The target is a Mn-dependent transcriptional regulator from Methanomicrobiales.

Target sequence: MTPVEGLELAPRKVGFLRFLSERGGSARTTEIAAHFGVDPSTITKIIGDLAETGYLHHTPYYGVSLTDEGKQYAQFLVKRHRILSLLLVRNGLSREDACREVSRFESFISRNAIDTMCRAMGHPQLGACGEITHDDGCLAENARHEHGKKRIVRS

Starting minibinder: DDDDDDDDDIKKILREIVEIFLIMFVFLDSILNELKKKKKRSSDKDSPETKRELEEIRKIMKKLKKLFLKIISFIMSILEFFEDDKDDD

In silico complex, binder last:
């Protein structure tokens, strides 16, 4: 099927799915509105748009929850955010400043670019904002790299 | 096929530029780590000229990294302006 490029969603929608993922995959509409500081009507519009993509379900009494596809997509969104934040923190930004800056531009960075950066950074396990969860392709590359237990680090 | 997506073409180009600078930034960071390891591995046997040349290269690469961050920040401000399209808001 069509691979996910990572450029499908606008910045606000990316932040929305990352928020849901970090809360276990669901949240009430009021919690979301409070977190982002926006009107409930804006949240309702975002919910409608994201429901049409198949990334979440709207449940009238419980708010919204991620679908299985939504969870997988959000895993990439979180990984991207944490890799970009790690890069900025390594180069002098505070954790809060790095997360804020990355939230501004992460939606513009493709999966291909992130995979390239992840390889060049050595598939880091811990990011500035939390653990970096690698996808199946990244884990497979790490497994091949580890099979020989070669000392590839040149400290 | 003359449509109104000239802004979309500009956004695509700016996005690709940001991606290129981010990738280059990561490689510059890797090179700087290699140079830092080489300096630390350098002993008293290295001539003063060699040490000065390595330090000058490190300084230039640090300046390039900072320049790339400034360019990325500038381009992102432009992209954010396009996302705040006055006509659609």
């Amino acid at each position: 099927m069509t691979p996910v490029e990572g450029l499908e969603l606008a910045p606000r929608k990316v932040g929305f799915l990352r928020f849901l993922s970090e809360r276990g995959g669901s949240a009430r509409t009021t919690e979301i509105a409070a977190h982002f500081g926006v009107d409930p009507s804006t949240i309702t519009k975002i919910i409608g748009d994201l429901a049409e993509t198949g990334y979440l379900h709207h449940t009238p009494y419980y708010g919204v929850s991620l679908t299985d596809e939504g969870k997988q997509y959000a895993q990439f969104l979180v990984k991207r955010h944490r890799i970009l934040s790690l890069l900025l923190v390594r180069n002098g930004l505070s954790r809060e400043d790095a997360c804020r800056e990355v939230s501004r531009f992460e939606s513009f960075i493709s999966r291909n670019a992130i995979d390239t950066m992840c390889r060049a950074m050595g598939h880091p396990q811990l990011g500035a904002c939390g653990e970096i969860t690698h996808d199946d392709g990244c884990l497979a590359e790490n497994a091949r790299h580890e099979h020989g237990k070669k000392r590839i680090v040149r400290s | 096929d003359d449509d109104d997506d000239d802004d979309d073409d500009i956004k695509k180009i700016l996005r690709e530029i940001v991606e290129i600078f981010l990738i280059m930034f990561v490689f510059l960071d890797s090179i700087l780590n290699e140079l830092k390891k080489k300096k630390k591995r350098s002993s008293d046997k290295d001539s003063p000229e060699t040490k000065r040349e390595l330090e000058e290269i490190r300084k230039i690469m640090k300046k390039l990294k900072k320049l790339f961050l400034k360019i990325i920040s500038f381009i992102m401000s432009i992209l954010e302006f396009f996302e705040d399209d006055k006509d659609d808001d």

All structures and outcomes here are computed predictions, with no experiment to confirm them.

## Mutant 1: I23T and E80Y

In the starting binder, I23 rests against target A113 and T116, while E80 forms a salt bridge with target R104. With I23T and E80Y together, predicted binding is essentially unchanged, and the starting sequence remains the working design.

T23 only grazes target T116 and M117, and binder V26 loses contact with target A120. Y80 still lies against R104 without the salt bridge, which suggests that this charge pair is dispensable.

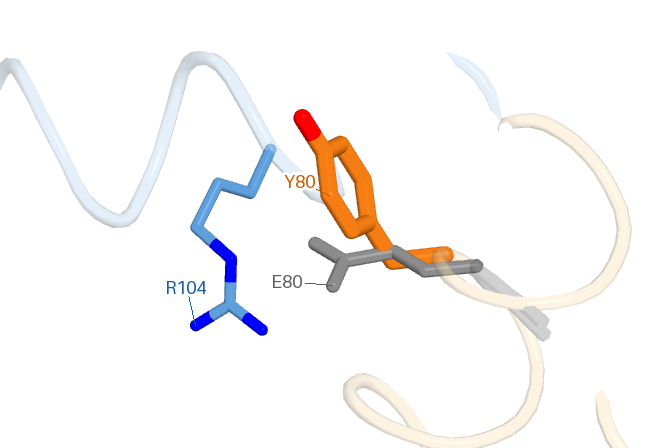
E80Y beside target R104, with the old side chain in gray, the new one in orange and the target residue in blue. These views use one predicted model apiece and draw its polar contacts as dashes; the text goes by what most predictions agree on, which may be fewer bonds.

## Mutant 2: S30N and K62Q

S30N in the binder's first helix and K62Q in its second replace residues with no lasting target contact. Predicted binding is greatly improved, and both substitutions enter the working design.

N30 makes a hydrogen bond to the backbone of target A120, probably because its amide reaches farther than the serine hydroxyl. Q62 stays out of contact. S30N is therefore the likelier cause, though neither change is tried alone.

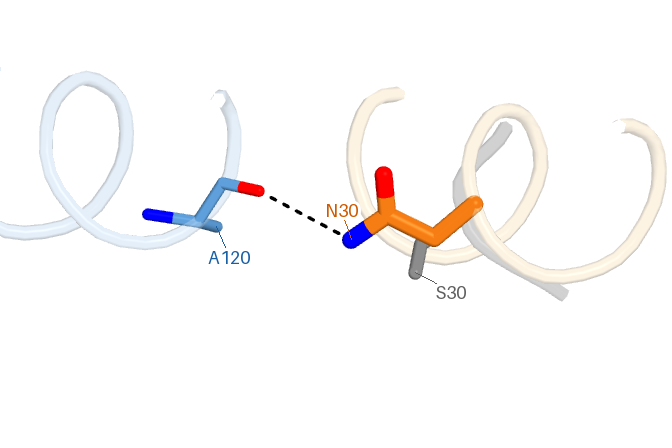
S30N shown with target A120.

## Mutant 3: L22T and D89H

Binder L22, which sits against target I109 and M117, becomes threonine. The binder's terminal D89, which just brushes target R12, becomes histidine. The modelled interaction gets much weaker, so the pair is dropped.

T22 still meets I109 and M117, and H89 has no stable partner. Binder V18 gains target F105, but binder I23 loses target T116, and V26 loses target A120 and M121. A small, polar threonine probably fills this hydrophobic site poorly and unsettles the helix, although D89H may also contribute.

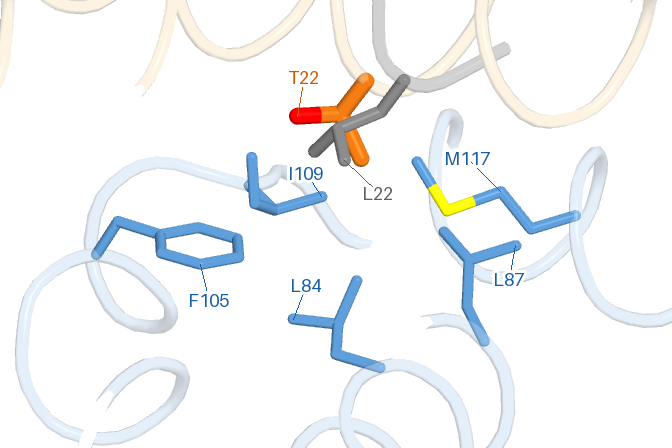
L22T among target L84, L87, F105, I109 and M117.

## Mutant 4: F25L, N33W and D85E

This mutant combines F25L, N33W and D85E. Beforehand, binder F25 lies against target L87 and N91, N33 has no regular partner, and D85 skims target A10. The result is more likely to bind, by the model, and all three substitutions are kept.

L25 retains the phenylalanine's partners, while W33 and E85 make no lasting contact. Binder L22 now reaches target L87, and binder F27 reaches target A120. The smaller leucine may let the helix settle closer, but the gain cannot be assigned to one substitution.

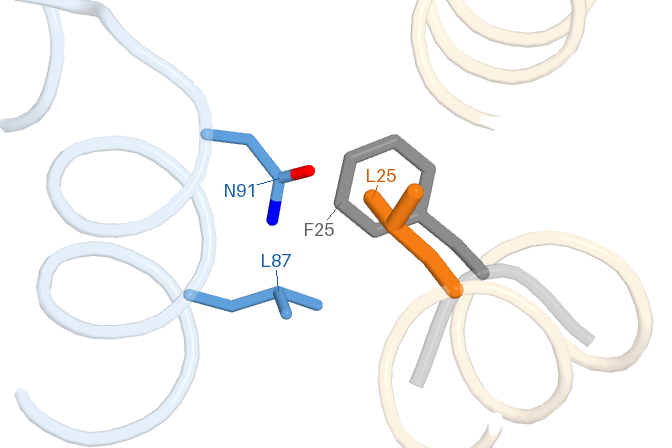
F25L next to target L87 and N91.

## Mutant 5: D29I

D29I replaces a binder aspartate that is hydrogen-bonded to target N91. It is predicted to impair binding severely and is not kept.

The model cannot place this mutant reliably on the target, so its contacts are unknown. Isoleucine has no side-chain group for that hydrogen bond, and a hydrophobic residue plausibly suits the polar surroundings of target R90 and N91 poorly.

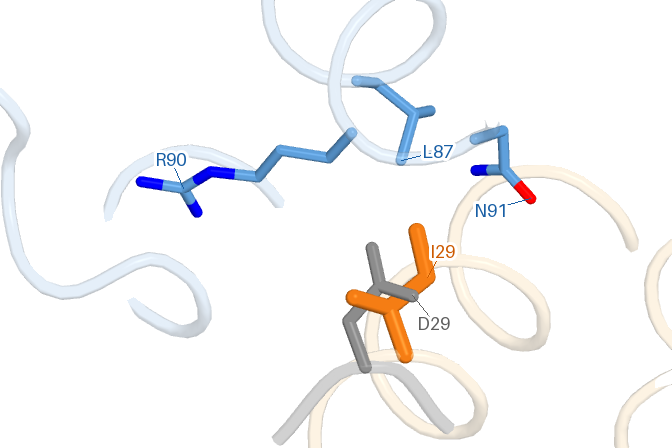
D29I shown with target L87, R90 and N91.

## Mutant 6: E34D

Binder E34, a first-helix residue with no persistent target contact, is shortened to aspartate. Predicted binding is about the same, and the working design keeps E34.

D34 is also out of contact. Preserving the charge at a position outside the interface presumably changes little for the target.

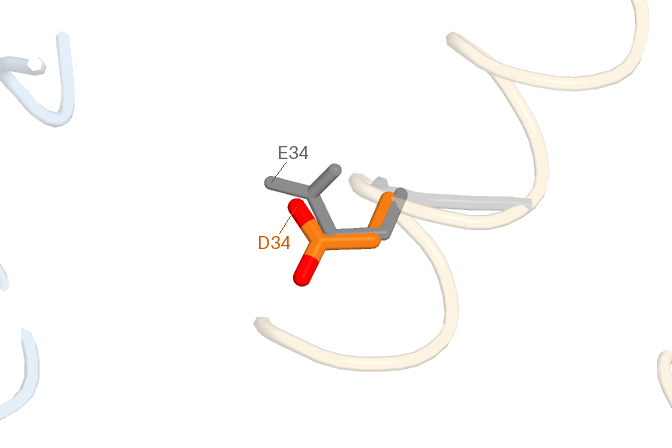
E34D, with no target residue near enough to draw.

## Mutant 7: E19K and E83D

Binder E19 lies against target I109 and A113 and hydrogen-bonds to both the backbone and side chain of target S110. Binder E83 leans on target F108. With E19K and E83D, predicted binding is reduced, and neither is carried forward.

K19 still touches I109 and A113, but the S110 bonds are gone, and D83 no longer holds F108. Binder R15, I23 and L25 lose target L7, T116 and N91, respectively, while V18 gains target F105 and M76 gains target R104. Lysine cannot accept hydrogen bonds as a carboxylate does, which is a likely cause, though the effect of E83D cannot be separated.

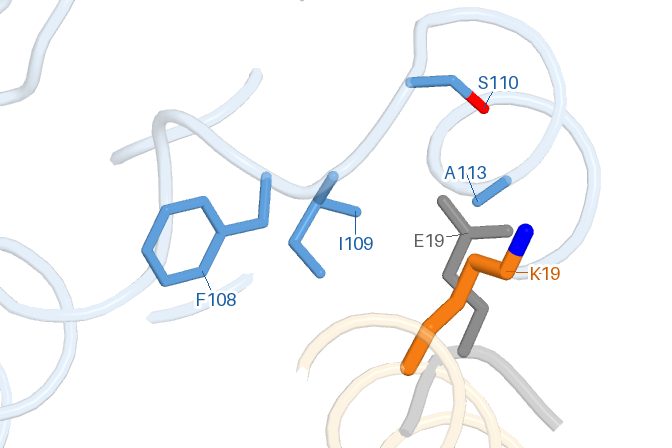
E19K beside target F108, I109, S110 and A113.

## Mutant 8: K37D

K37D reverses the charge of a first-helix binder residue that has no stable target partner. The modelled interaction is about as strong as before, and K37 stays.

The aspartate finds no partner either, so this position seems too remote for its charge to matter much.

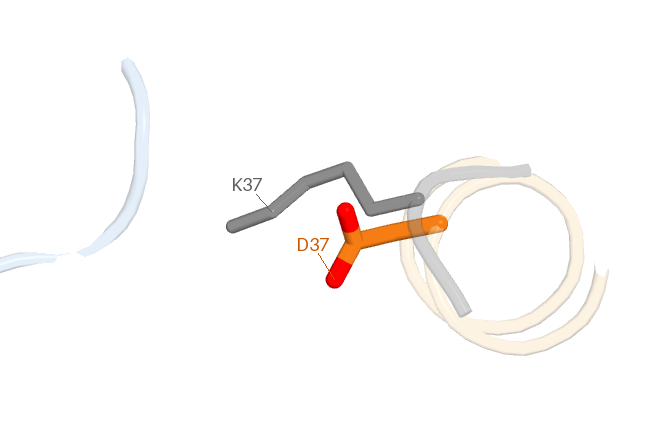
K37D, with no target residue within drawing distance.

## Mutant 9: I23A and D29G

I23A trims a binder side chain that contacts target A113, T116 and M117, and D29G removes the one bonded to target N91. By the model, this mutant is far less likely to bind. It is set aside.

A23 makes only faint contact with M117, G29 has no lasting contact, and binder K65 also loses its hydrogen bond to N91. Lost packing, lost polar bonds and glycine's tendency to loosen a helix could all contribute.

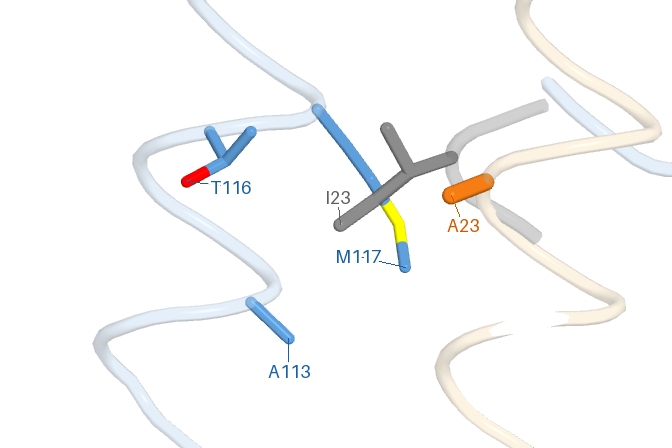
I23A facing target A113, T116 and M117.

## Mutant 10: I23R

The same binder isoleucine, seated against target A113, T116 and M117, becomes arginine. Predicted binding is sharply reduced, and the working design retains I23.

R23 only skims those residues and target N112. Binder L22 gains target L84, but L25 loses target N91 and F27 loses target A120. A long, charged side chain appears to fit this patch badly. Since the earlier threonine mutant is tolerated, a compact, branched shape may matter more here than strict hydrophobicity.

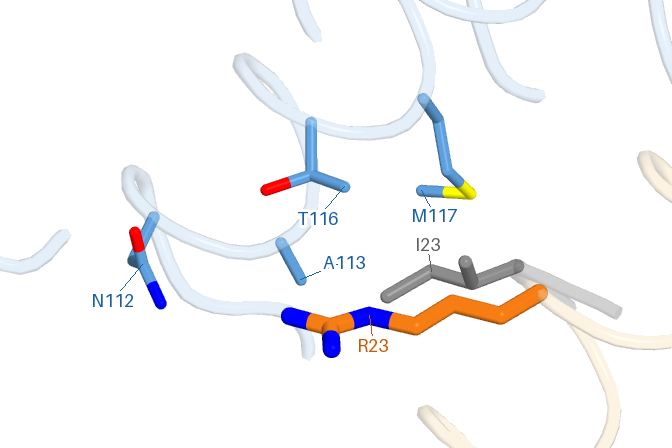
I23R with target N112, A113, T116 and M117.

## Mutant 11: K65R and E83Q

K65R changes a binder lysine that touches and hydrogen-bonds to target N91, and E83Q neutralizes the glutamate lying against target F108. The modelled interaction gets stronger, and both substitutions join the working design.

R65 engages N91 as the lysine did, while Q83 only brushes target A10 and F108. The new contacts arise elsewhere: target R154 forms a salt bridge with binder D29 and rests against binder W33. These may explain the gain, but it is unclear which substitution brings them about.

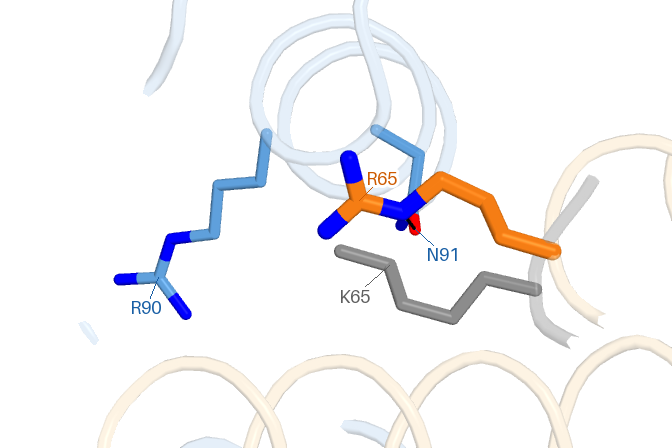
K65R near target R90 and N91.

## Mutant 12: L25M

Binder L25, in contact with target L87 and N91, becomes methionine. The change is predicted to impair binding, so leucine stays.

M25 has the same partners, yet target R154 loses both binder D29 and W33, and D29 hydrogen-bonds to N91 instead. The longer, more flexible side chain may shift this end of the interface away from R154, whereas compact leucine seems to allow a better fit.

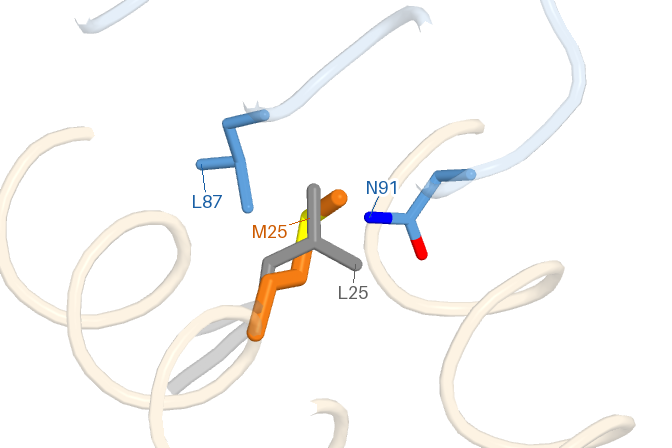
L25M against target L87 and N91.

## Mutant 13: M76V

M76V shortens a second-helix binder residue that touches target F105 and F108. Predicted binding is improved, and the working design takes the valine.

V76 keeps F105 but gives up F108, and no new contact appears, so the contacts do not explain the gain. One possibility is that valine has less flexibility to lose on binding.

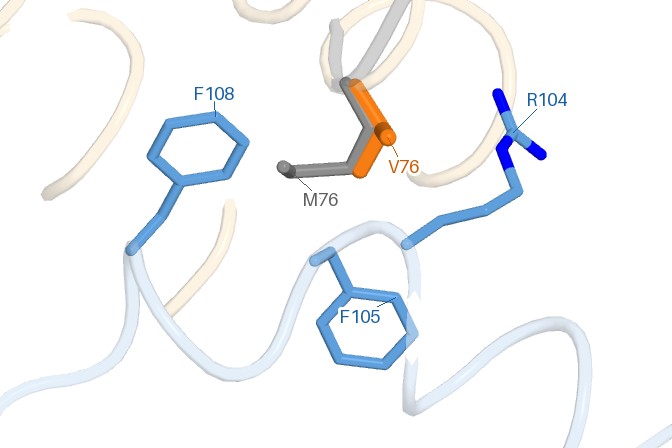
M76V beside target R104, F105 and F108.

## Mutant 14: L79Y, E80I and D87G

Binder L79 rests on target F108, E80 forms its salt bridge with target R104, and D87 lightly touches target A10. Making L79Y, E80I and D87G together leaves predicted binding roughly unchanged, and none is adopted.

Y79 and I80 keep contact with F108 and R104, respectively, G87 has no partner, and binder V76 picks up F108. Again the salt bridge goes without a net penalty, suggesting that packing along R104 can be enough.

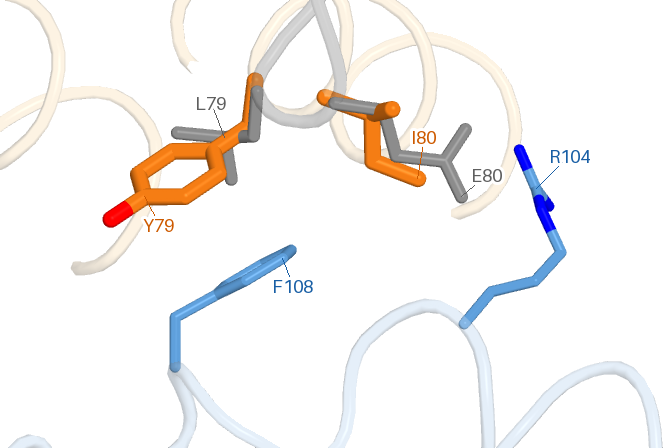
E80I and L79Y with target R104 and F108.

## Mutant 15: E19N and L69I

E19N alters the binder glutamate that bonds to target S110 and touches I109 and A113. L69I alters a binder leucine in marginal contact with target L88, N91 and L93. The mutant is less likely to bind, by the model, and is discarded.

N19 keeps the packing and bonds to the backbone of target F108 and S110, but misses the S110 side chain. I69 settles against N91. Nearby, binder I23 gains target A113, D29 trades target R90 for a bond to N91, and R15 and L22 lose target L7 and L87, respectively. Together with the lysine mutant, this suggests that position 19 benefits from glutamate's reach and charge, although both mutants carry a second substitution.

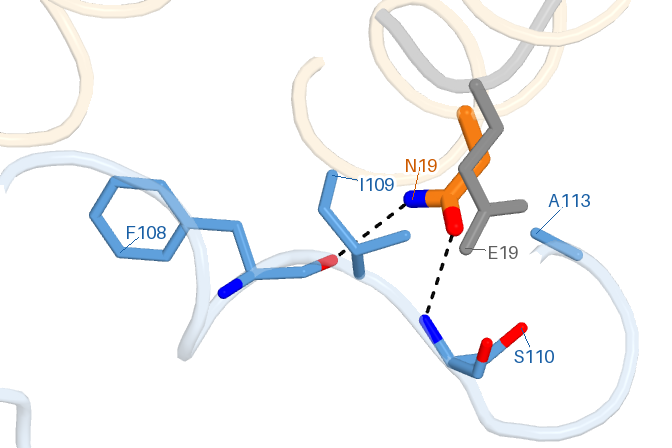
E19N among target F108, I109, S110 and A113.

## Mutant 16: R65M

Binder R65, which at this stage lies against target N91 without a hydrogen bond, becomes methionine. The modelled interaction gets far weaker, and arginine is retained.

M65 touches target L88 and N91, and binder I23, L69 and I72 gain target A113, L88 and F105, respectively. These added contacts do not account for the loss. Because lysine and arginine both serve here, a positive charge or polar tip may be important.

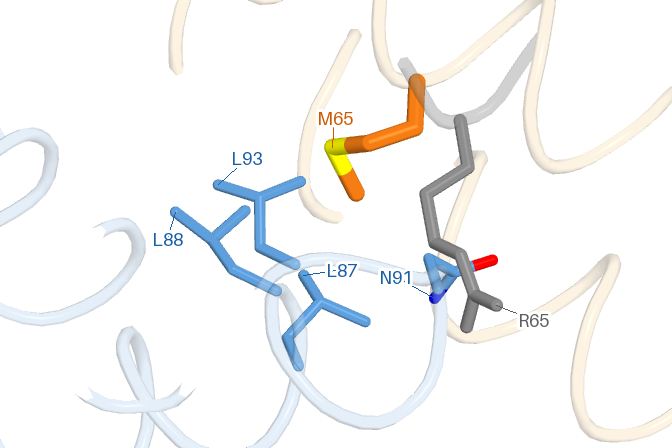
R65M with target L87, L88, N91 and L93, with the previous binder overlaid on the new pose.

## The final design and what the target wants

The best design is mutant 13, which carries F25L, S30N, N33W, K62Q, K65R, M76V, E83Q and D85E. Its predicted binding is greatly improved over the start, and its interface is modelled with confidence.

Final sequence: DDDDDDDDDIKKILREIVEIFLIMLVFLDNILWELKKKKKRSSDKDSPETKRELEEIRKIMQKLRKLFLKIISFIVSILEFFQDEKDDD

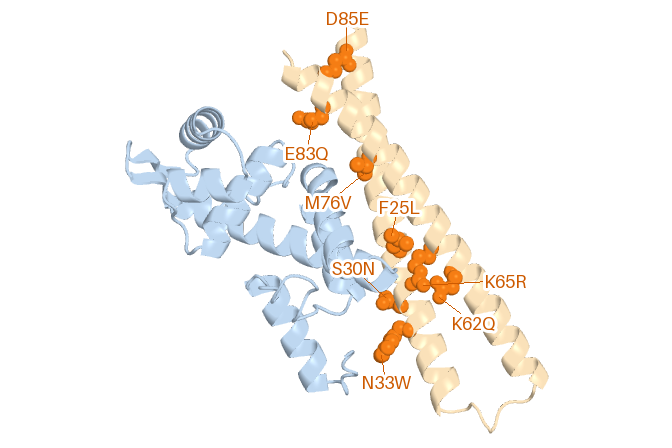
The final complex, with the target in pale blue, the binder in pale orange and side chains that differ from the start as orange spheres.

The predictions favor a hydrophobic face on the binder's first helix, where L22, I23, L25, V26 and F27 cover a target surface built around L87, I109, M117, A120 and M121. Leucine is the best-supported choice at 22 and 25, and a compact, branched side chain at 23. Binder R15, V76 and L79 extend the coverage over target F105 and F108, with valine preferred to methionine at 76.

Around this core, the model favors polar binder residues: glutamate at 19 for target S110, asparagine at 30 for the backbone of target A120, aspartate at 29 alongside W33 for target R154, and a basic side chain at 65 beside target N91. Binder positions 34, 37, 79 and 80 appear tolerant of the changes tried.

The predictions argue against arginine at 23, isoleucine at 29 and methionine at 25 or 65. On the less direct evidence of combined substitutions, they also disfavor threonine at 22, alanine at 23, glycine at 29, and lysine or asparagine at 19.